# Antibody Fv design against a Heyndrickxia oleronia glutaredoxin domain-containing protein

Target, the glutaredoxin domain-containing protein: MKITVYSSDTCPHCVSLKKWLKNNQIDYIEKNVKKAKFAEELQNKGIKVIPYMTIEDENTKEVDSFVGFNPKILAERLL

Starting Fv: VH: QVQLQQSGPELVRPGVSVKISCKGSGYDLAKYPTHWVKQSHAESLEWIGVINTRYNRINYNQKFKDKATMTVDISSSTAYLELARLTSEDSAIYYCARIIYSKGGFFYWGQGTLVTVSS VL: DIVMTQTPKFLLVSAGDKVTITCKASQSVGGLLTWYQQKPGQSPKLLIYYASNRAAGVPDRFTGSGYGTDFTFTISTVQAEDLAVYFCQQFFNIPMTFGGGTKVEIK

Predicted structure:
């Protein structure tokens, strides 16, 4: 399982999502949009809202995506 | 129909280990995590941890990290809880449980396994 | 760890009385709060999920409310079969934590 989070340090929902992932001992790769490269990746995907999170199954390569911070949905998937 | 069937009661002496089984039926143990809960008396429930083989995750409550070991045998559809170096404080009922998140919590519970540590 | 403070610890009531149980979380758990009933000699039974939704087959006299840190569970007209210990539980963060329980006895 590979988790990637596009976020910023000042976005309240981004801060909440990252805190929730850390508190639940869920490892992730942060792509902070202060770096233009990562902001451009979101633009190319057509994603206009952060946080944007992906979960990749490393065996099947299936990717699920999530926008914003919804702990009900995240707990259903990850806990 | 989903069912969690646990092994029978254990009466053991201090210092030994015990291994409790939880056989799941009516669902795929490889897809759904197994949780373990300790009840030391009628008004005390403590979450021990979760083992999730689908995502290769094992998380322990820090309180039980050096006491409990959770494993799963997918071929027999059985989850296990091993408790090490037992003391009287480990005397309790131990449950396996499964979360149904569309129902917001532990909906399926095993019948419980009573562990009694005699002095 | 999120501490769940459940009050009261014990209630002795008559059939037909209203029972009110509260849980306070040491930090917000949003709506990820569950209420269980445990009758003598049984495993816990999920009654209320996501703070306010009754599980299938649970009578209308059982209700829950709240969001964030303050949660309330009510039995509007308690019946003899409601003799049990009631627990709240958060599933927002691991370790998942339970309230200390409320024993309800019917005189």
């Amino acid at each position: 399982m590979k988790i990637t989070v596009y976020s910023s340090d000042t976005c309240p929902h981004c801060v909440s999502l990252k805190k929730w992932l850390k508190n639940n001992q869920i490892d992730y790769i942060e792509k902070n949009v202060k770096k233009a490269k990562f902001a451009e990746e979101l633009q190319n995907k057509g994603i206009k809202v952060i946080p944007y999170m992906t979960i990749e199954d490393e065996n099947t390569k299936e990717v699920d995506s999530f926008v914003g911070f919804n702990p009900k949905i995240l707990a259903e998937r990850l806990l | 129909q989903v069912q969690l069937q646990q092994s029978g009661p254990e009466l053991v002496r201090p210092g030994v280990s015990v291994k409790i089984s939880c056989k799941g039926s009516g669902y795929d143990l490889a897809k759904y995590p197994t949780h373990w809960v300790k009840q030391s008396h009628a008004e005390s429930l403590e979450w021990i941890g979760v083992i999730n083989t689908r995502y290769n995750r094992i998380n322990y409550n820090q309180k039980f990290k050096d006491k409990a070991t959770m494993t799963v045998d997918i071929s027999s559809s059985t989850a296990y809880l091993e408790l090490a170096r037992l003391t009287s404080e480990d005397s309790a009922i131990y449950y396996c449980a499964r979360i149904i998140y569309s129902k917001g919590g532990f909906f399926y519970w095993g019948q419980g396994t009573l562990v009694t540590v005699s002095s | 760890d999120i501490v769940m403070t459940q009050t009261p610890k014990f209630l002795l009531v008559s059939a037909g009385d209203k029972v009110t149980i509260t849980c306070k979380a040491s930090q917000s758990v949003g709506g990820l709060l569950t209420w269980y009933q445990q009758k003598p000699g049984q495993s816990p039974k999920l009654l209320i999920y996501y703070a306010s939704n009754r599980a299938a087959g649970v009578p209308d006299r059982f209700t829950g409310s709240g969001y964030g840190t303050d949660f309330t569970f009510t039995i509007s007209t308690v019946q003899a079969e409601d003799l049990a210990v009631y627990f709240c539980q958060q599933f927002f963060n691991i370790p998942m934590t339970f309230g200390g329980g409320t024993k309800v006895e019917i005189k």

The site comprises target helix residues W20, N23, N24, P71, K72 and A75 to L78, with loop residues M1, Q25, I26, F69 and L79. Binder residues are labelled VH or VL and numbered sequentially along each chain. All structures and changes in binding here are computed, not measured.

Initially, VH CDR-H2 meets target M1, N24, Q25 and L78, and CDR-H3 meets E76 and L79. In VL, CDR-L1 and CDR-L2 cover target P71, K72 and E76, while CDR-L3 reaches W20, N24, Q25, P71 and L79. Each candidate is compared with the baseline, the best design so far.

Candidate 1. Y to F at VH position 55, in CDR-H2, is predicted to keep about the baseline's affinity. Either ring rests against target M1, so the hydroxyl seems dispensable here. VL M96 loses its contact with target L79, at no evident cost. The baseline is unchanged.

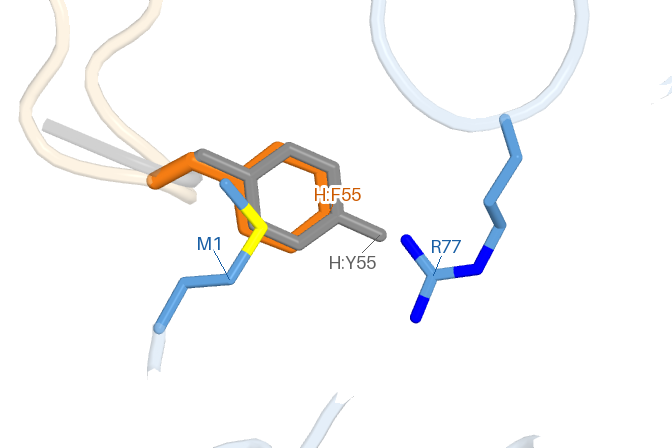
VH Y55F near target M1 and R77, with the old side chain gray, the new one orange and target residues blue. Throughout, dashed lines are the polar contacts of just the one model drawn; a bond that most other predictions lack is treated as absent in the text.

Candidate 2. Against the baseline, L to Q at VL position 32, in CDR-L1, loses on predicted affinity. Leucine lies against target P71 and K72, whereas the glutamine variant has no reliable placement. A polar amide is probably a poor partner for the proline ring and lysine's hydrocarbon stem.

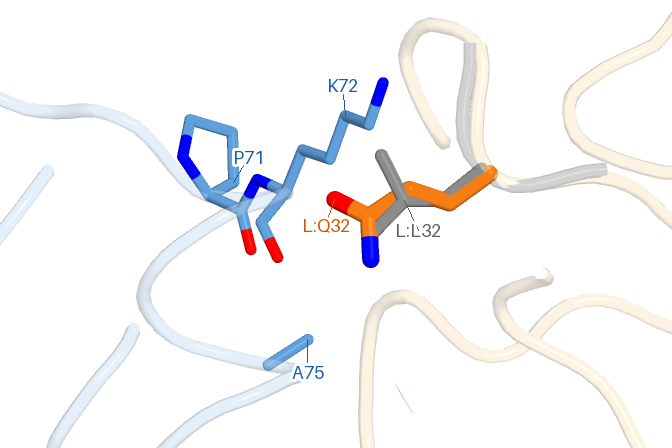
VL L32Q with target P71, K72 and A75.

Candidate 3. Y to R at VH position 55 would, on this prediction, make binding weaker. The ring that covers target M1 is gone, and the resulting complex is uncertain. Since phenylalanine is tolerated, the methionine seems to prefer an uncharged aromatic neighbour to a flexible cation.

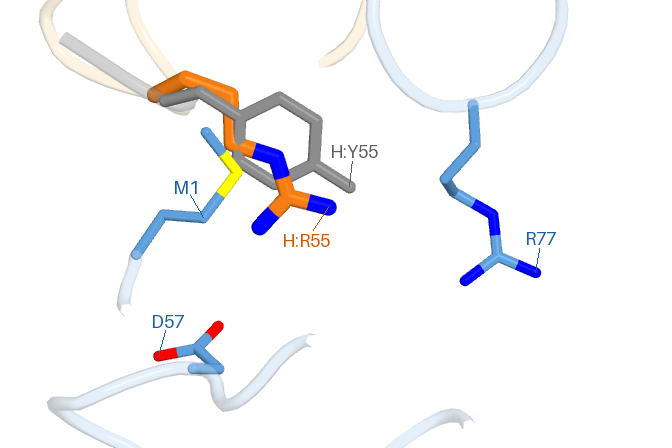
VH Y55R laid onto the earlier design's pose, with target M1, D57 and R77.

Candidate 4. With I to Q at VL position 94, in CDR-L3, the modelled interaction is disfavoured. Isoleucine packs against target N24 and Q25 while its backbone hydrogen-bonds to N24. The variant cannot be positioned with confidence. Glutamine retains the same backbone groups, so the branched nonpolar side chain is probably what matters.

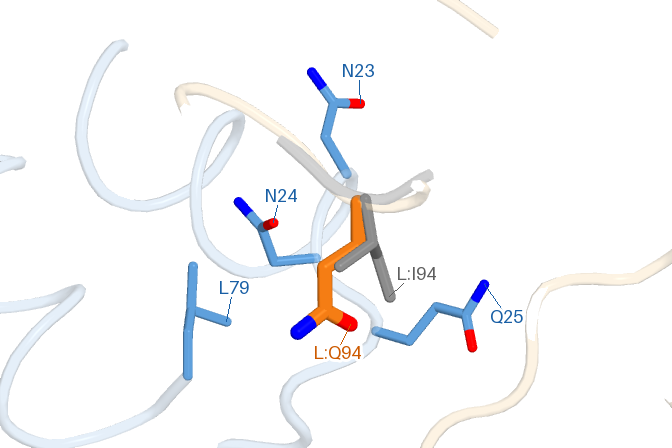
VL I94Q with target N23, N24, Q25 and L79.

Candidate 5. With R to G at VH position 57, in CDR-H2, the target is expected to be engaged less well. Arginine hydrogen-bonds to the backbone of target N24 and L78. Glycine has no side chain to do this and may loosen the loop, and no dependable binding arrangement emerges.

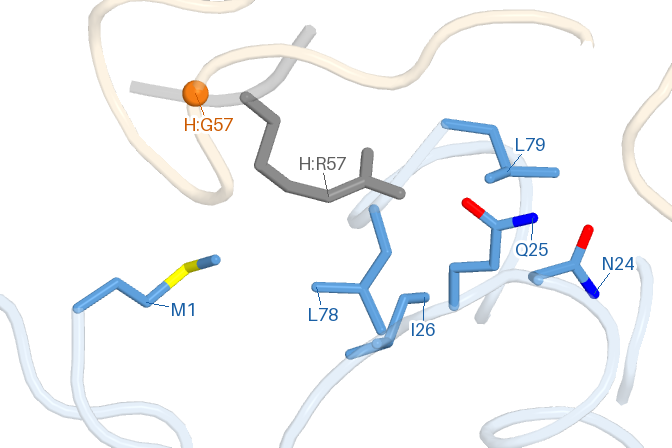
VH R57G with target M1, N24, Q25, I26, L78 and L79.

Candidate 6. Edited from L to E at VL position 32, the Fv is predicted to bind less strongly. Glutamate could in principle pair with target K72, but the model settles on no clear complex. As with glutamine, losing nonpolar cover over target P71 and K72 is the likely cause.

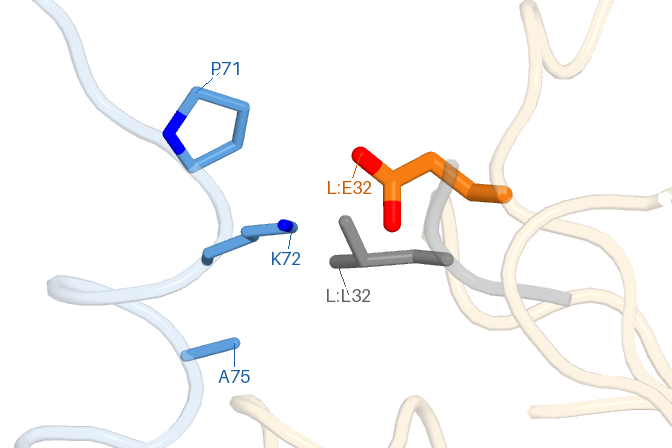
VL L32E with target P71, K72 and A75.

Candidate 7. L to H at VL position 32, together with F to L at VL position 92 in CDR-L3, is predicted to lose affinity. The original residues both touch target P71, and the phenylalanine also lies against target W20. The variant's placement is unreliable, and the loss cannot be assigned to either substitution.

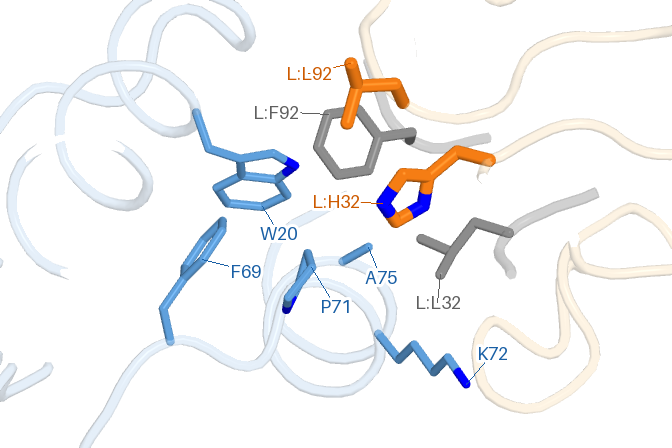
VL L32H and F92L with target W20, F69, P71, K72 and A75.

Candidate 8. Against the baseline, Y to N at VH position 101, in CDR-H3, wins on predicted affinity. Tyrosine packs against target E76 and L79, while asparagine only grazes E76. The contacts do not explain the gain, though a smaller polar residue may fit more easily beside the acid. This becomes the baseline.

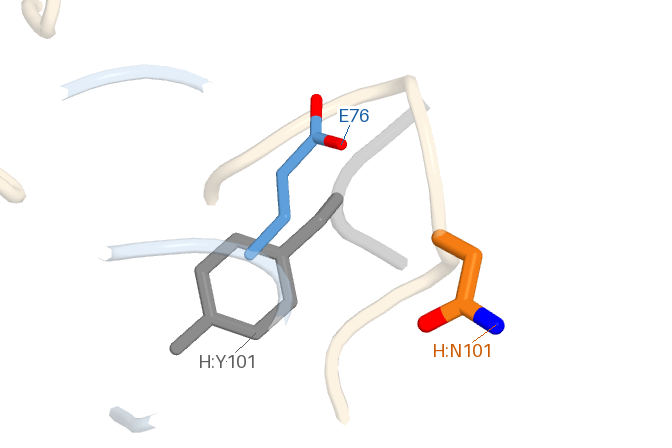
VH Y101N beside target E76, with the old binder laid onto the new pose.

Candidate 9. F to V at VL position 91, in CDR-L3, would make little difference to predicted binding. Both residues only brush target A75 and L79, which suggests the ring contributes little. Elsewhere, VH Y55 gains packing against target R77 and VL Y50 loses packing against target E76. The substitution is not kept.

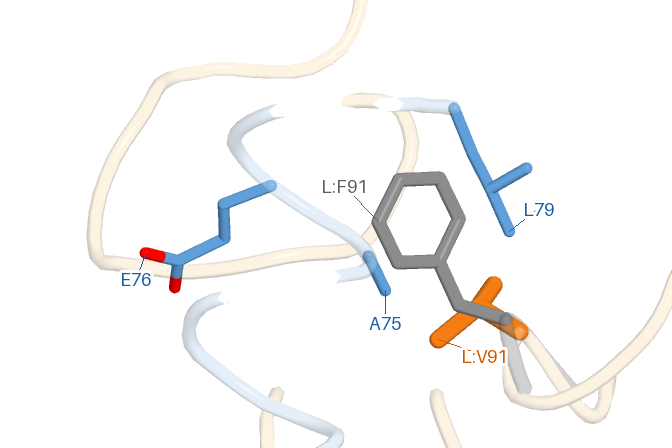
VL F91V with target A75, E76 and L79.

Candidate 10. With G to Y at VL position 30, in CDR-L1, the computed interaction is favoured. Glycine makes no lasting contact, but tyrosine reaches target F69 and P71. Aromatic rings pack well against phenylalanine and proline, so the gain plausibly comes from burying more nonpolar surface. The new baseline carries VH N101 and VL Y30.

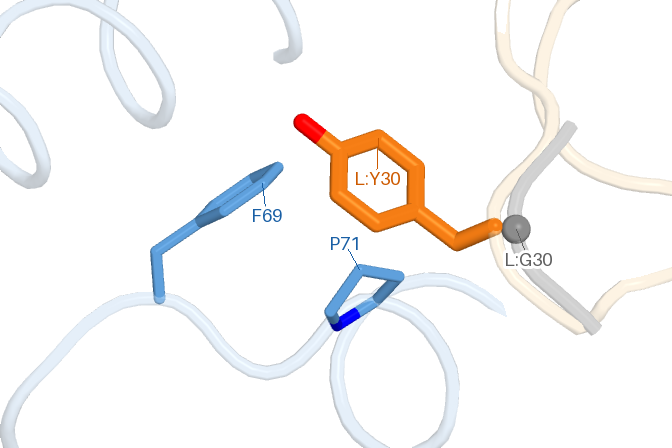
VL G30Y with target F69 and P71.

Candidate 11. With I to Q at VL position 94, now on this baseline, the target is again predicted to be engaged less well. The backbone bond to target N24 survives, but the side chain trades packing on N24 and Q25 for L79. VH R57 also loses its bond to the target N24 backbone. Isoleucine appears to support this part of the interface better.

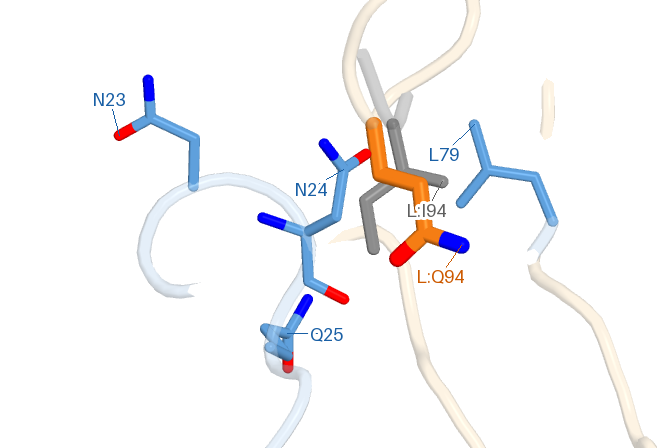
VL I94Q with target N23, N24, Q25 and L79.

Candidate 12. Edited from P to E at VH position 33 (CDR-H1) and Y to L at VL position 50 (CDR-L2), the Fv is expected to bind less strongly. Glutamate gives up proline's faint contact with target L79. Leucine still meets target K72 but cannot make tyrosine's hydrogen bond to E76. VH N101 gains packing on target E76, while VH R57 loses its bond to target N24. Either substitution could be responsible.

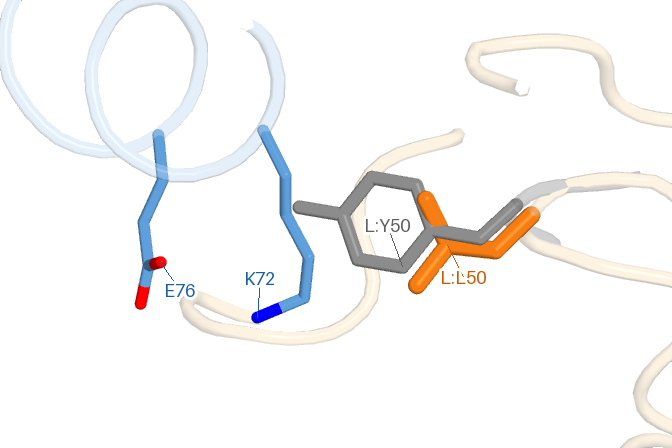
VL Y50L with target K72 and E76.

Candidate 13. F to W at VL position 92 is predicted to lose affinity. Tryptophan keeps the backbone bond to target W20 and the packing on W20, F69 and P71, and adds L74. VL F91 also gains packing on target A75, and VL N93 a hydrogen bond to target W20. These extra contacts leave the loss unexplained, though the larger ring may fit with some strain.

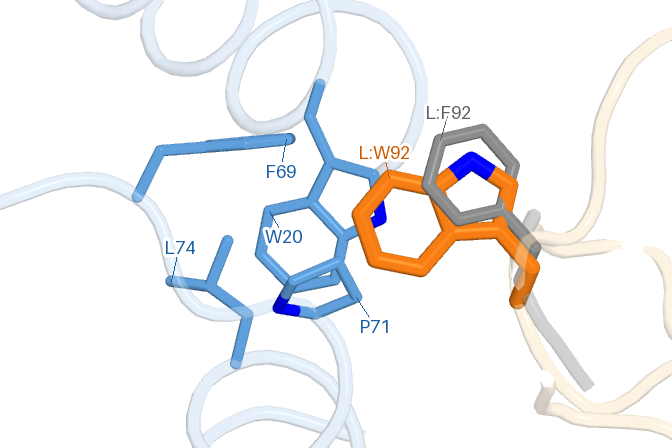
VL F92W with target W20, F69, P71 and L74.

Candidate 14. S to K at VH position 102 (CDR-H3), with N to L at VL position 93 (CDR-L3), roughly ties the baseline on predicted affinity. Lysine packs against target E76, which serine only skims. Leucine exchanges a hydrogen bond to target N24 for packing on N23, and the VL F92 backbone picks up a bond to N24. Gains and losses may cancel, and neither substitution is kept.

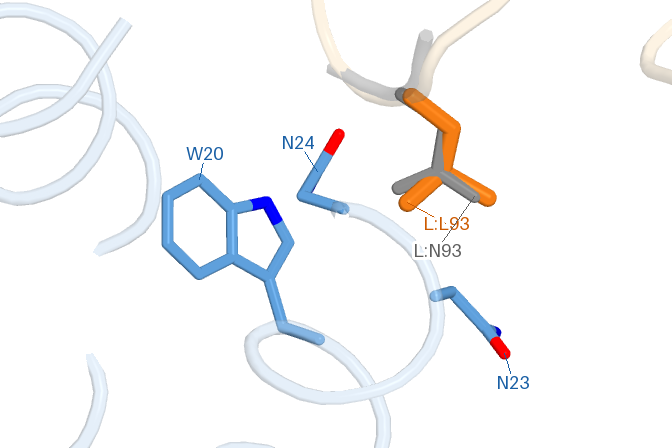
VL N93L with target W20, N23 and N24.

Candidate 15. N to Q at VL position 93 and M to F at VL position 96, both in CDR-L3, would on this prediction make binding stronger. The longer amide moves its hydrogen bond from target N24 to N23 and packs there too. Phenylalanine, like methionine, contacts target L79, but offers a more rigid nonpolar face. Their separate contributions are unknown, and both join the baseline.

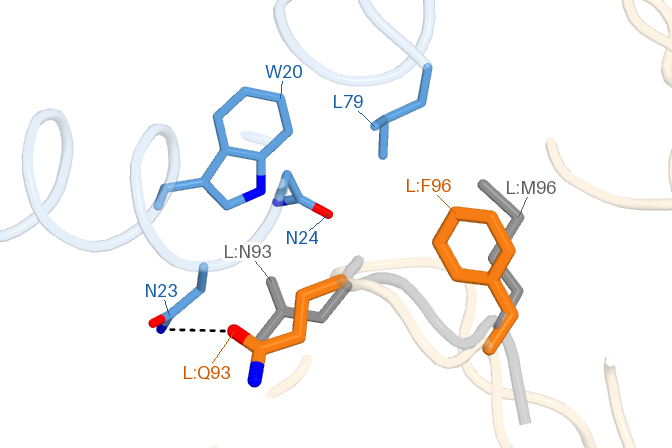
VL N93Q and M96F with target W20, N23, N24 and L79.

Candidate 16. With Y to V at VL position 30, the modelled interaction is strongly disfavoured. Valine loses target F69 and scarcely reaches P71, and VL F92 loses its own contact with F69. Taken with glycine's lack of contact, this suggests the position needs a large side chain, and that being nonpolar is not enough.

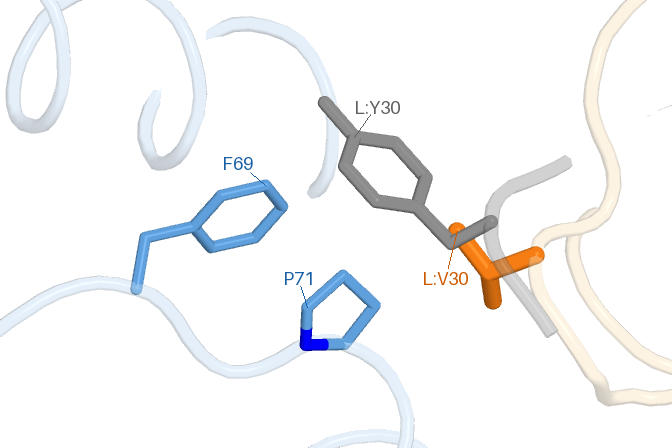
VL Y30V with target F69 and P71.

Candidate 17. With F to A at VL position 92, predicted engagement is far worse than the baseline's. A methyl group cannot span target W20, F69 and P71 as the ring does, and the variant has no trustworthy placement. The ring probably anchors CDR-L3.

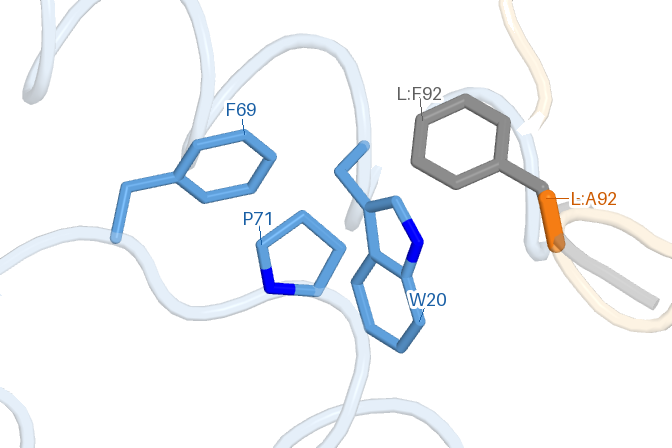
VL F92A with target W20, F69 and P71.

Candidate 18. Edited from F to L at VL position 92 alone, the Fv is expected to bind less strongly. Leucine keeps the packing and backbone bond at target W20 but loses F69 and P71. VH R54 also comes near target R77, a possible repulsion. With alanine, leucine and tryptophan all worse, phenylalanine seems the best match in size and shape.

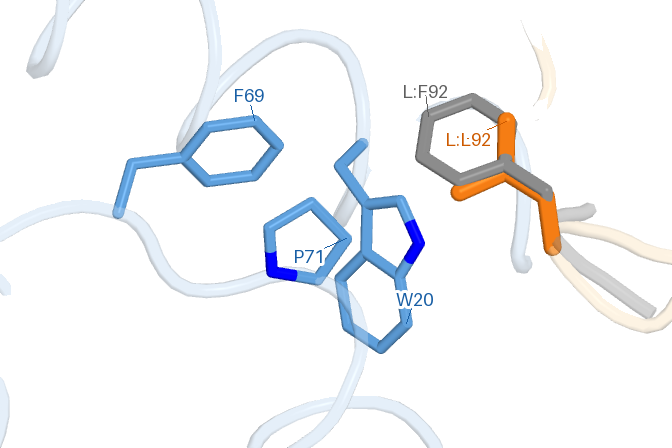
VL F92L with target W20, F69 and P71.

The best design is candidate 15, which carries Y to N at VH 101, G to Y at VL 30, N to Q at VL 93 and M to F at VL 96. Its predicted binding is far better than the starting design's, and its modelled interface is moderately confident.

Final Fv: VH: QVQLQQSGPELVRPGVSVKISCKGSGYDLAKYPTHWVKQSHAESLEWIGVINTRYNRINYNQKFKDKATMTVDISSSTAYLELARLTSEDSAIYYCARIINSKGGFFYWGQGTLVTVSS VL: DIVMTQTPKFLLVSAGDKVTITCKASQSVYGLLTWYQQKPGQSPKLLIYYASNRAAGVPDRFTGSGYGTDFTFTISTVQAEDLAVYFCQQFFQIPFTFGGGTKVEIK

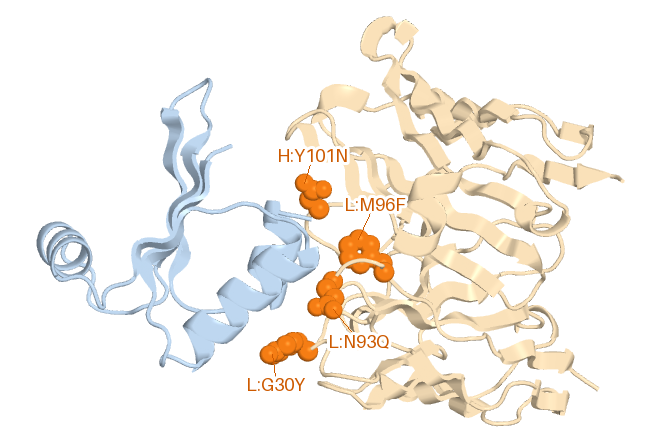
The whole final complex, with the target pale blue, the binder pale orange and side chains that differ from the start as orange spheres.

The predictions favour nonpolar cover over target W20, F69, P71 and the stem of K72, supplied by tyrosine at VL 30, leucine at VL 32 and phenylalanine at VL 92. They also favour isoleucine at VL 94 against target N24 and Q25, arginine at VH 57 bonding to the target L78 backbone, and an aromatic ring at VH 55 over target M1. Asparagine is preferred to tyrosine at VH 101.

VL Q93 on target N23 and VL F96 on target L79 are supported only as a pair. In the final model, VL Y50, VH N59 and VH Y55 hydrogen-bond to target E76, Q25 and R77 respectively, though the value of these bonds is not established.

The predictions argue against small side chains at VL 30, smaller or larger ones at VL 92, polar ones at VL 32 and VL 94, arginine at VH 55 and glycine at VH 57. Added contacts alone do not ensure better predicted binding at this site.